# Interface mutations in a minibinder designed against a Ferrovibrio DUF3293 protein

The target was a DUF3293 domain-containing protein from Ferrovibrio sp. Its site was rich in arginine and spanned an N-terminal helix, a tyrosine-bearing loop and a strand near the C-terminus. All structures and effects on binding described here were computed rather than measured.

Target sequence: MISRRLLRAYAATDYLIPSADLSLMPYRHNPALVAWLRRQGAQRVAILTACNPRSHPLSKHENAKRNAALAAELQAASLRHFDASGTAQRGNWPAESSFAILDISLARLDALGRRWGQNAALVAGRDGRPRLRCFTAGIGSLG

Starting binder sequence: MTEEELDKIDKWVDELIEEFRKDSGLRPGDEARDELFAFIAAFVDRETLTFTYEDGKFNFEFSNNPKEDPEEFESAIKDIFDDFKEEANQ

Modelled complex:
Amino acid sequence: MISRRLLRAYAATDYLIPSADLSLMPYRHNPALVAWLRRQGAQRVAILTACNPRSHPLSKHENAKRNAALAAELQAASLRHFDASGTAQRGNWPAESSFAILDISLARLDALGRRWGQNAALVAGRDGRPRLRCFTAGIGSLG
Amino acid sequence: MTEEELDKIDKWVDELIEEFRKDSGLRPGDEARDELFAFIAAFVDRETLTFTYEDGKFNFEFSNNPKEDPEEFESAIKDIFDDFKEEANQ
């Protein structure tokens, strides 16, 4: 289980896709997101980072290297993706660089999230309601 | 958000899970519980939601000037529980 402090922090995160001029809040219906997905010919967007695994802060340099590796993996898989970020809706949480990934399957998203040590990703489809997709660490994969 | 507010959200999530268990006979896993907590936390943190318990039924009330439709809130809970049913059957 993810700690309730972290779950609250994710729920209070504003997820940005600057190239699309989008600001997504978990569980808030977003008509601009629906319109964007239609223009992109996509059914789903997932916002995932490789930064700060298990919510342990790393340096900017280490996080940049991790995100570059994630981007290379997305490119190798022919997944369209855009720069994104997560920022606090309120308070002083550091901004976190991420990727908005079009049409990744949920199974592949879960595998990526677990491999990169992440607790959750934001997922939204054409119903326009972004949802937090929480990852469970497998017993054999715990560090 | 205070520890007391987090405790209140935990209680509300437990009540939702108990209602789901009574209706379905299934116990939600960790992913479903975590999402339910985050979902409730999002609406409480935005000051758009309160819970009431009337006539043996759990009711959600939005603030005086809500920006969300109550049916969207209930639909989200249903979607979360529908996904849990699918995972439990695997």

The 90-residue binder met the site mainly through three helices. Each mutant was built from and compared with the current lead, initially the starting design.

## Mutant 1

The mutations p.Asp30Gln and p.Glu31Gln were expected to reduce affinity and were not kept. In binder helix 2, residue 30 moved from target Met1 to Thr136, while residue 31 traded its hydrogen bond to target Thr136 for one to the Cys134 backbone. Binder Asp34 lost its hold on target Met1 and Ile2, which may have outweighed the new bonds.

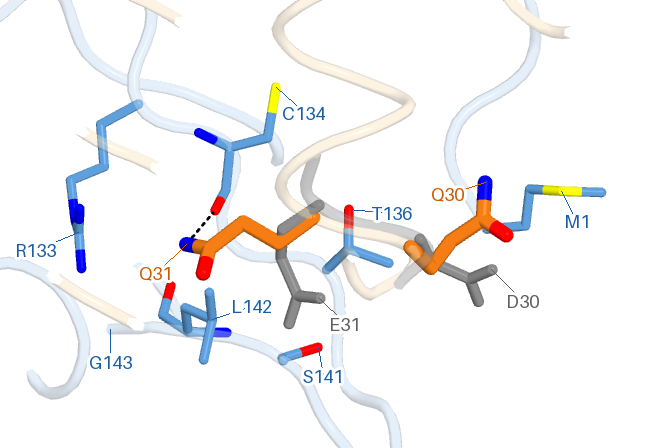
Mutations p.Asp30Gln and p.Glu31Gln, with old side chains in gray, new ones in orange and target residues, including Met1, Cys134 and Thr136, in blue. Here and below, any dashes link polar atoms that lie close in one sampled model; the description keeps to bonds found in a majority of the models.

## Mutant 2

With p.Glu35Asp, p.Ala38Gly and p.Phe39Arg, predicted affinity fell sharply, and the lead was retained. The mutant could not be placed reliably. In the lead, these helix 2 residues had engaged target Leu7, Tyr27 and Arg131. A shorter acid, a helix-loosening glycine and a positive charge facing arginines were all plausible liabilities.

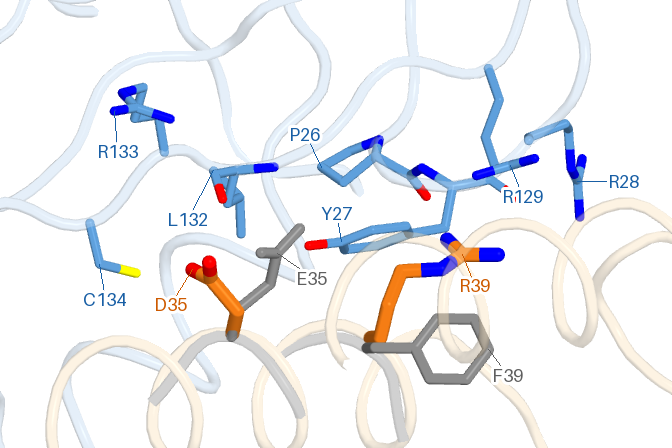
Mutations p.Glu35Asp and p.Phe39Arg overlaid on the lead's pose, near target Tyr27, Arg28 and Cys134.

## Mutant 3

Introducing p.Glu3Phe and p.Glu68Lys lowered predicted affinity, and both were dropped. Binder Glu3 in helix 1 had formed a salt bridge with target Arg4, as had loop residue Glu68 with target Arg28. Phenylalanine only grazed Arg4 and lysine found no stable partner, suggesting that lost charge pairing was responsible.

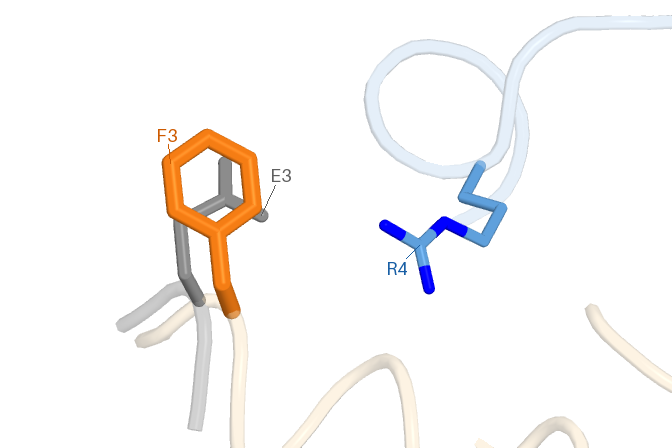
Mutation p.Glu3Phe beside target Arg4.

## Mutant 4

The pair p.Tyr53Leu and p.Ala76Phe was expected to enhance affinity, and this mutant became the current lead. In binder helix 3, Ala76 had reached only target Arg129, whereas phenylalanine also lay against Tyr27, Arg28 and Arg131. Aromatic rings can pack well against tyrosine and the flat faces of arginines. Binder strand residue 53 made no lasting target contact in either form, so Phe76 was the likelier contributor, although it was not tested alone.

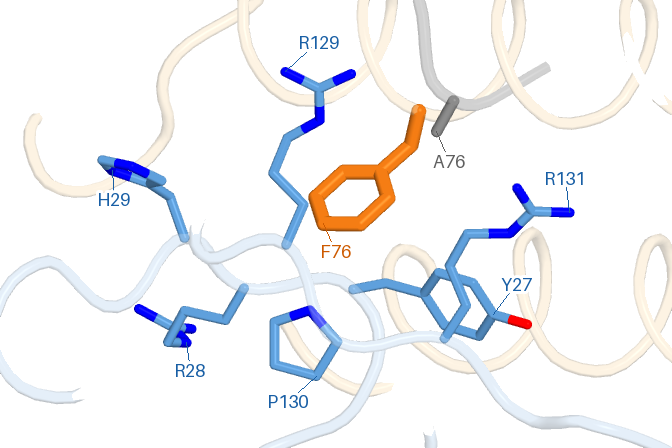
Mutation p.Ala76Phe among target Tyr27, Arg28, Arg129 and Arg131.

## Mutant 5

Combining p.Glu35Asn with p.Ala38Met caused a large fall in predicted affinity, and neither was kept. Binder Glu35 had hydrogen-bonded to target Tyr27 and paired with Arg131; the shorter, neutral asparagine did neither. Binder Met38 reached beyond target Leu7 to Tyr10 and Leu132, but this extra packing apparently did not compensate.

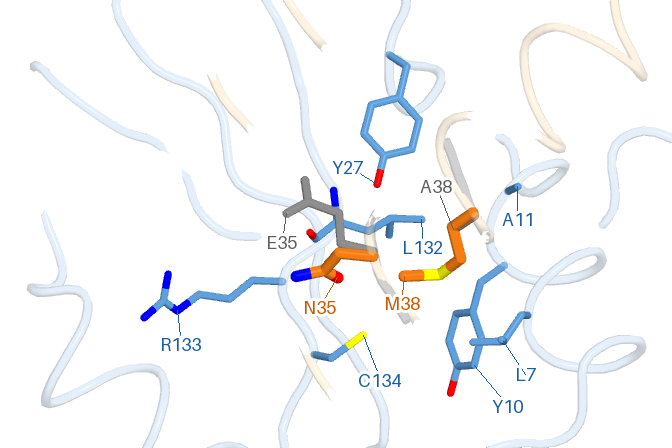
Mutations p.Glu35Asn and p.Ala38Met with target Leu7, Tyr10, Tyr27 and Leu132.

## Mutant 6

After p.Glu3Asp and p.Asp79Trp, predicted affinity fell, leaving the lead in place. Binder Asp3 kept its charge but seemed too short to bridge to target Arg4. In helix 3, tryptophan covered target Asp127, Arg129 and Arg131, removing a like-charge approach to Asp127 but also the salt bridge to Arg129. Either lost bridge could have mattered.

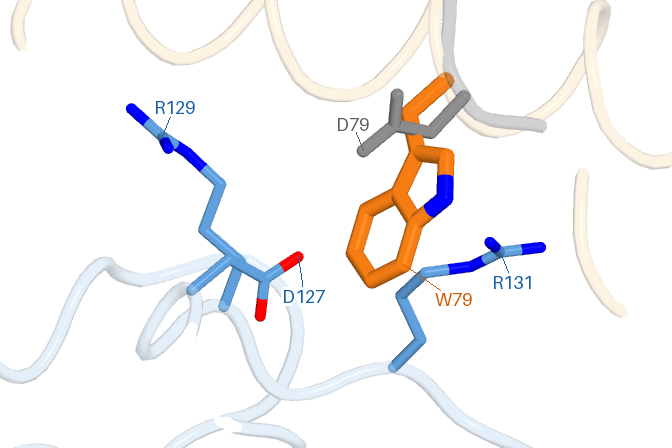
Mutation p.Asp79Trp with target Asp127, Arg129 and Arg131.

## Mutant 7

The mutations p.Glu35Asp and p.Ala42Gly were expected to reduce affinity greatly and were discarded. Binder Asp35 preserved the bonds to target Tyr27 and Arg131, but residue 42 stopped touching Tyr27, and binder Glu31 lost contacts along target Cys134 to Thr136. The shorter acid may have reseated helix 2, or glycine may have destabilized it.

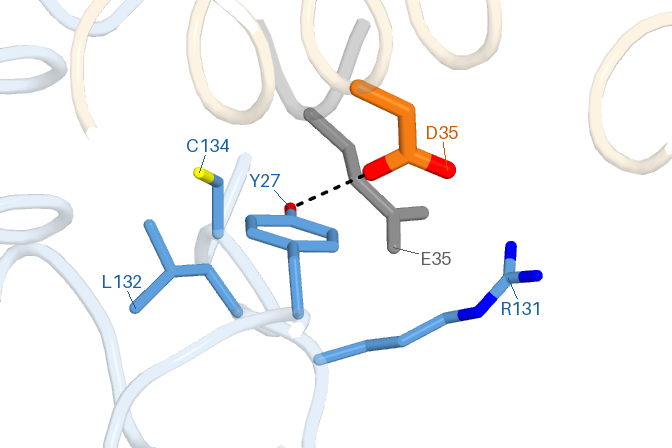
Mutation p.Glu35Asp near target Tyr27 and Arg131.

## Mutant 8

With p.Phe39Leu and p.Asp83Thr, predicted affinity rose, and both entered the current lead. Binder Leu39 maintained hydrophobic contact with target Tyr27, while Thr83 in helix 3 replaced a salt bridge to target Arg131 with a hydrogen bond. Binder Glu35 gained packing against that arginine. The side chains may have fitted together more closely, but neither mutation could be credited separately.

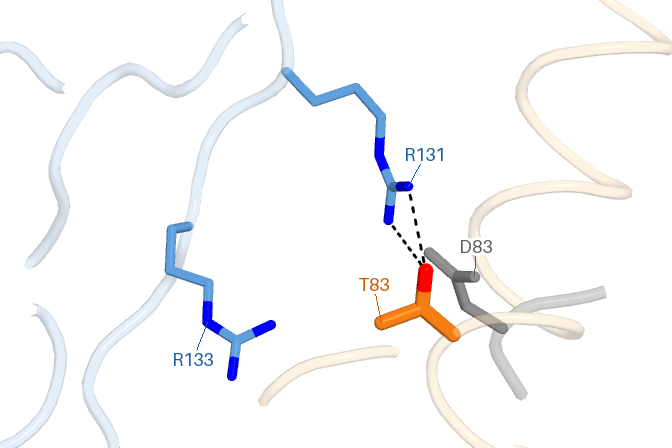
Mutation p.Asp83Thr beside target Arg131 and Arg133.

## Mutant 9

Together, p.Asp30Pro, p.Arg46Asp and p.Phe76Val lowered predicted affinity steeply and were rejected. Binder Pro30 only skimmed its former target partners Met1 and Thr136. Binder Asp46 lacked arginine's hydrogen bonds to the target backbone at Pro26 and Tyr27, and the smaller Val76 no longer reached target Arg131. The penalty could have arisen at any of these patches.

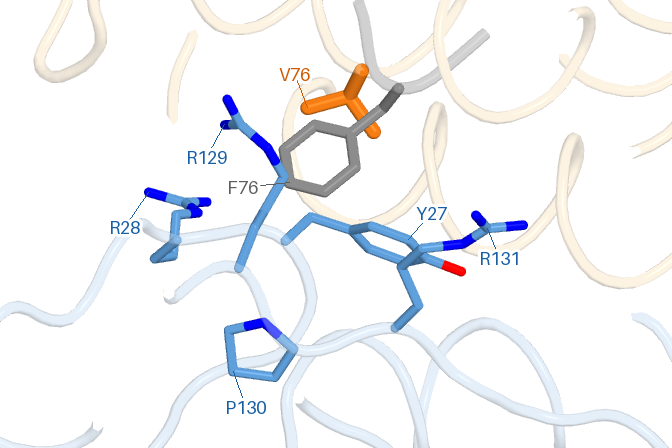
Mutation p.Phe76Val among target Tyr27, Arg129 and Arg131.

## Mutant 10

The set p.Pro28Leu, p.Asp45Ser and p.Glu68Tyr was expected to reduce affinity severely and was not adopted. No dependable model of the complex emerged. Binder Asp45 had paired with target Arg8 and Arg90, and binder Glu68 with target Arg28; neutral replacements could not supply those salt bridges. Binder Pro28 had no stable target contact but may have shaped its loop.

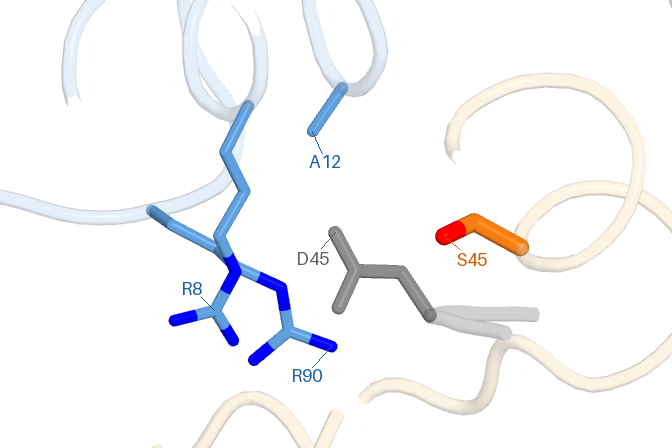
Mutation p.Asp45Ser overlaid on the lead's pose, with target Arg8, Ala12 and Arg90.

## Mutant 11

For p.Leu6Glu with p.Glu35Asp, predicted affinity fell far below that of the lead, which was kept. The binder shifted, and residue 6 in helix 1 lost contact with target Arg4. Binder Asp35 left target Tyr27 and Arg131 and merely brushed Leu7, again suggesting that glutamate's length helped to seat helix 2.

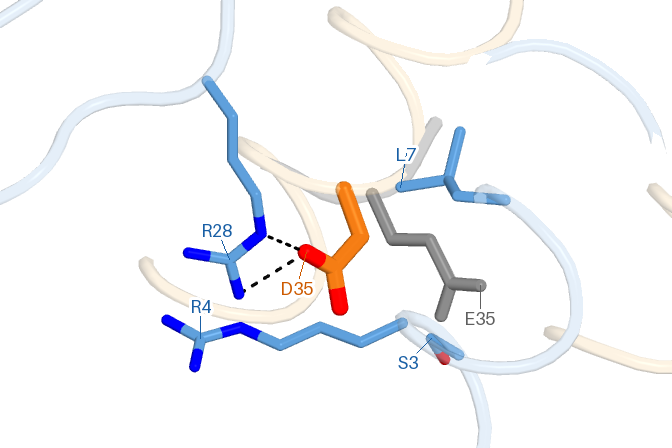
Mutation p.Glu35Asp near target Arg4 and Leu7, with the old binder overlaid on the new pose.

## Mutant 12

Pairing p.Leu6Glu with p.Glu72Asn produced a large drop in predicted affinity, and the mutant was set aside. Binder Leu6 had rested against target Arg4, and Glu72 in helix 3 had paired with target Arg129. The mutant's placement was too uncertain for its contacts to explain so large a loss.

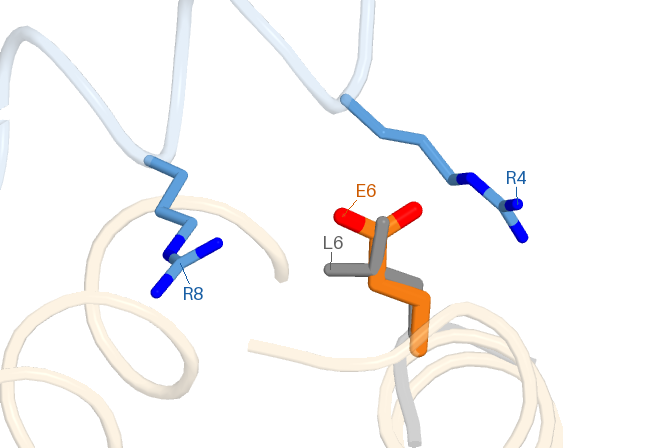
Mutation p.Leu6Glu overlaid on the lead's pose, beside target Arg4 and Arg8.

## Mutant 13

The mutations p.Leu6Glu and p.Ser75Gly left predicted affinity essentially unchanged, so the lead stood. Binder Glu6 formed salt bridges with target Arg4 and Arg8, and Gly75 in helix 3 retained a hydrogen bond to target Arg129 through backbone atoms. Glutamate at position 6 was thus tolerable in this combination, although the added charge pairs brought no net benefit.

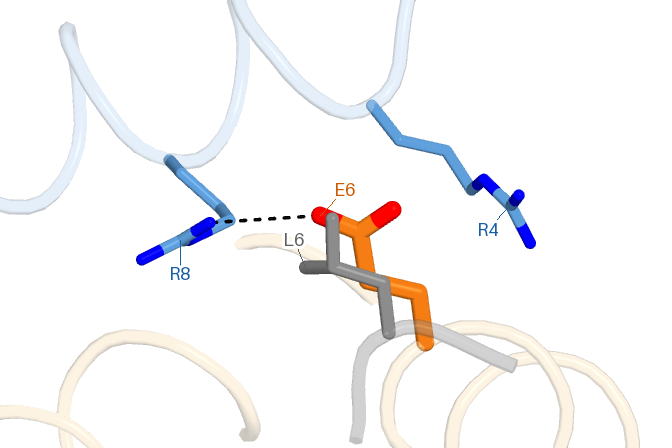
Mutation p.Leu6Glu with target Arg4 and Arg8.

## Mutant 14

With p.Asp34Glu, p.Glu35Arg and p.Ala42Gly, predicted affinity fell heavily, and none was retained. Binder Glu34 still engaged target Met1, Ile2 and Leu7, and residue 42 remained marginal. Binder Arg35, however, lost the bonds to target Tyr27 and Arg131 and approached the like-charged Arg133. Charge reversal was a likely cause, possibly compounded by glycine in the helix.

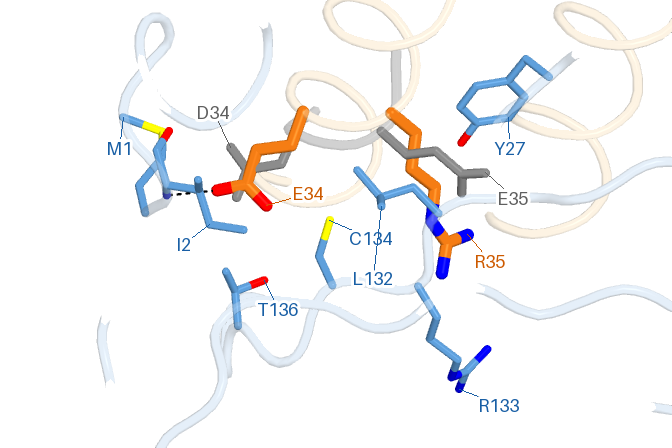
Mutations p.Asp34Glu and p.Glu35Arg with target Met1, Ile2, Tyr27 and Arg133.

## Mutant 15

Introducing p.Phe84Gln and p.Glu87Trp made little difference to predicted affinity, and the lead was not replaced. Position 84 in binder helix 3 had no persistent target contact before or after. Binder Trp87 gave up a salt bridge to target Arg133 without finding another partner, suggesting that this bridge was dispensable.

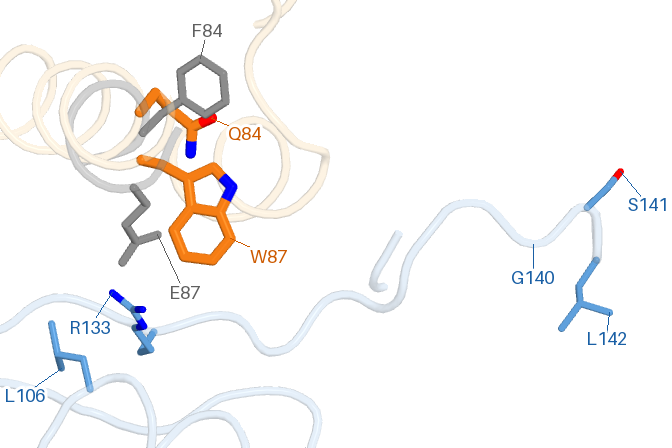
Mutations p.Phe84Gln and p.Glu87Trp near target Leu106, Arg133 and Leu142.

## Mutant 16

The pair p.Leu26Met and p.Phe84Pro was expected to reduce affinity and was dropped. Neither binder position, in a loop and helix 3 respectively, steadily touched the target in either form. Proline may have distorted the helix, consistent with nearby binder Glu87 losing its bridge to target Arg133, but direct contacts did not explain the result.

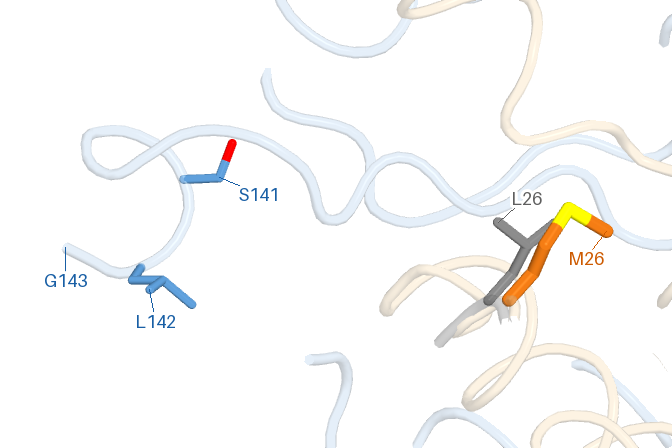
Mutation p.Leu26Met near target Ser141, Leu142 and Gly143.

## Mutant 17

Combining p.Asp30Leu, p.Asn65Asp and p.Glu72Asn raised predicted affinity, and all three passed into the current lead. Binder Leu30 kept contact with target Met1 and Thr136 and extended to Gly140, a patch plausibly better suited to a nonpolar side chain. Binder loop residue 65, previously unengaged, gained a salt bridge to target Arg28. These gains may have outweighed the bridge to target Arg129 lost at position 72, although the contributions were not separated.

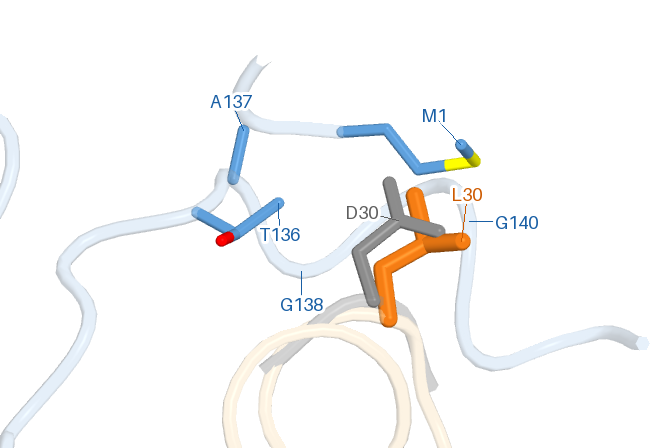
Mutation p.Asp30Leu among target Met1, Thr136 and Gly140.

## Mutant 18

After p.Glu31Ala, p.Phe37Gln and p.Leu39Glu, predicted affinity dropped sharply, and the lead remained. The binding geometry could not be modelled with confidence. In the lead, these helix 2 residues had lain against target Thr136, against Arg4 and Leu7, and against Tyr27, respectively. Making the hydrophobic positions polar probably disrupted that packing.

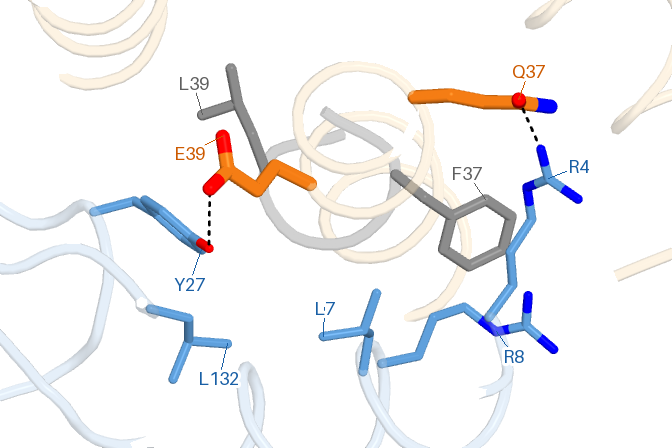
Mutations p.Phe37Gln and p.Leu39Glu overlaid on the lead's pose, with target Arg4, Leu7 and Tyr27.

## Mutant 19

The mutations p.Glu3Thr, p.Leu6Asn and p.Phe43Tyr were expected to reduce affinity greatly and were not kept. The binder shifted, and its residues 3, 6 and 7 lost their interactions with target Arg4, although Asn6 hydrogen-bonded to target Arg8. Binder residue 43 only grazed target Tyr27 in either form, so release of helix 1 from Arg4 seemed the likelier explanation.

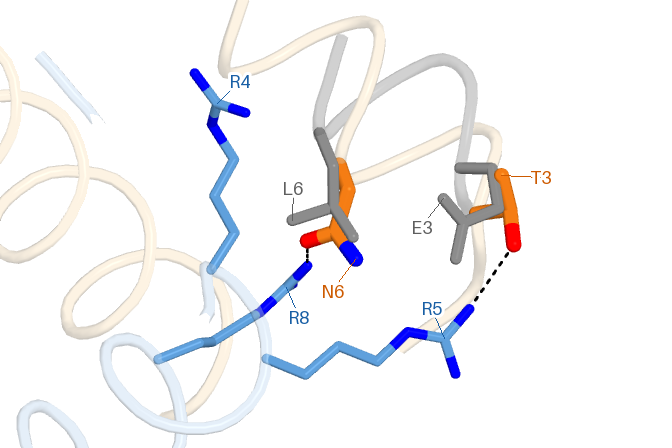
Mutations p.Glu3Thr and p.Leu6Asn with target Arg4, Arg5 and Arg8.

## Final design and preferences of the site

Mutant 17 was the best design overall, with a confidently modelled interface and a predicted affinity far above that of the start. It carried p.Asp30Leu, p.Phe39Leu, p.Tyr53Leu, p.Asn65Asp, p.Glu72Asn, p.Ala76Phe and p.Asp83Thr.

Final binder sequence: MTEEELDKIDKWVDELIEEFRKDSGLRPGLEARDELFALIAAFVDRETLTFTLEDGKFNFEFSNDPKEDPENFESFIKDIFDTFKEEANQ

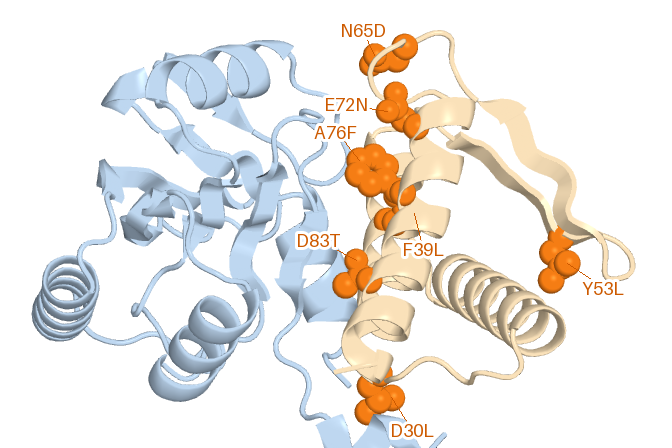
The final complex, with the target in pale blue, the binder in pale orange and side chains that differ from the start as orange spheres.

The predictions favored a binder built around target Tyr27 and Arg131. This called for glutamate at binder position 35 to bond with both, a hydrophobic residue such as leucine at 39, and an aromatic ring at 76, with threonine serving as a hydrogen-bond partner at 83. Toward the target's N-terminus, the preferred design used nonpolar Leu30 and Phe37 for packing and Asp34 to bond with the backbone of target Ile2.

Around this center, the predictions favored acids within reach of arginines: binder Glu3, Asp7 and Asp10 for target Arg4; Asp45 for target Arg8 and Arg90; Asp65 and Glu68 for target Arg28; and Asp79 for target Arg129. Extra negative charge was not enough in itself, and binder position 46 was best left as an arginine bonding to the target backbone.

Every mutant that shortened, neutralized or reversed the charge of binder Glu35 had much lower predicted affinity. Because mutations always came in groups, individual preferences remained inferences. Within that limit, the predictions argued against changing Glu35, placing glycine in helix 2 or proline in the helices, making positions 37 and 39 polar, and removing the acids that held target Arg4, Arg8 and Arg28.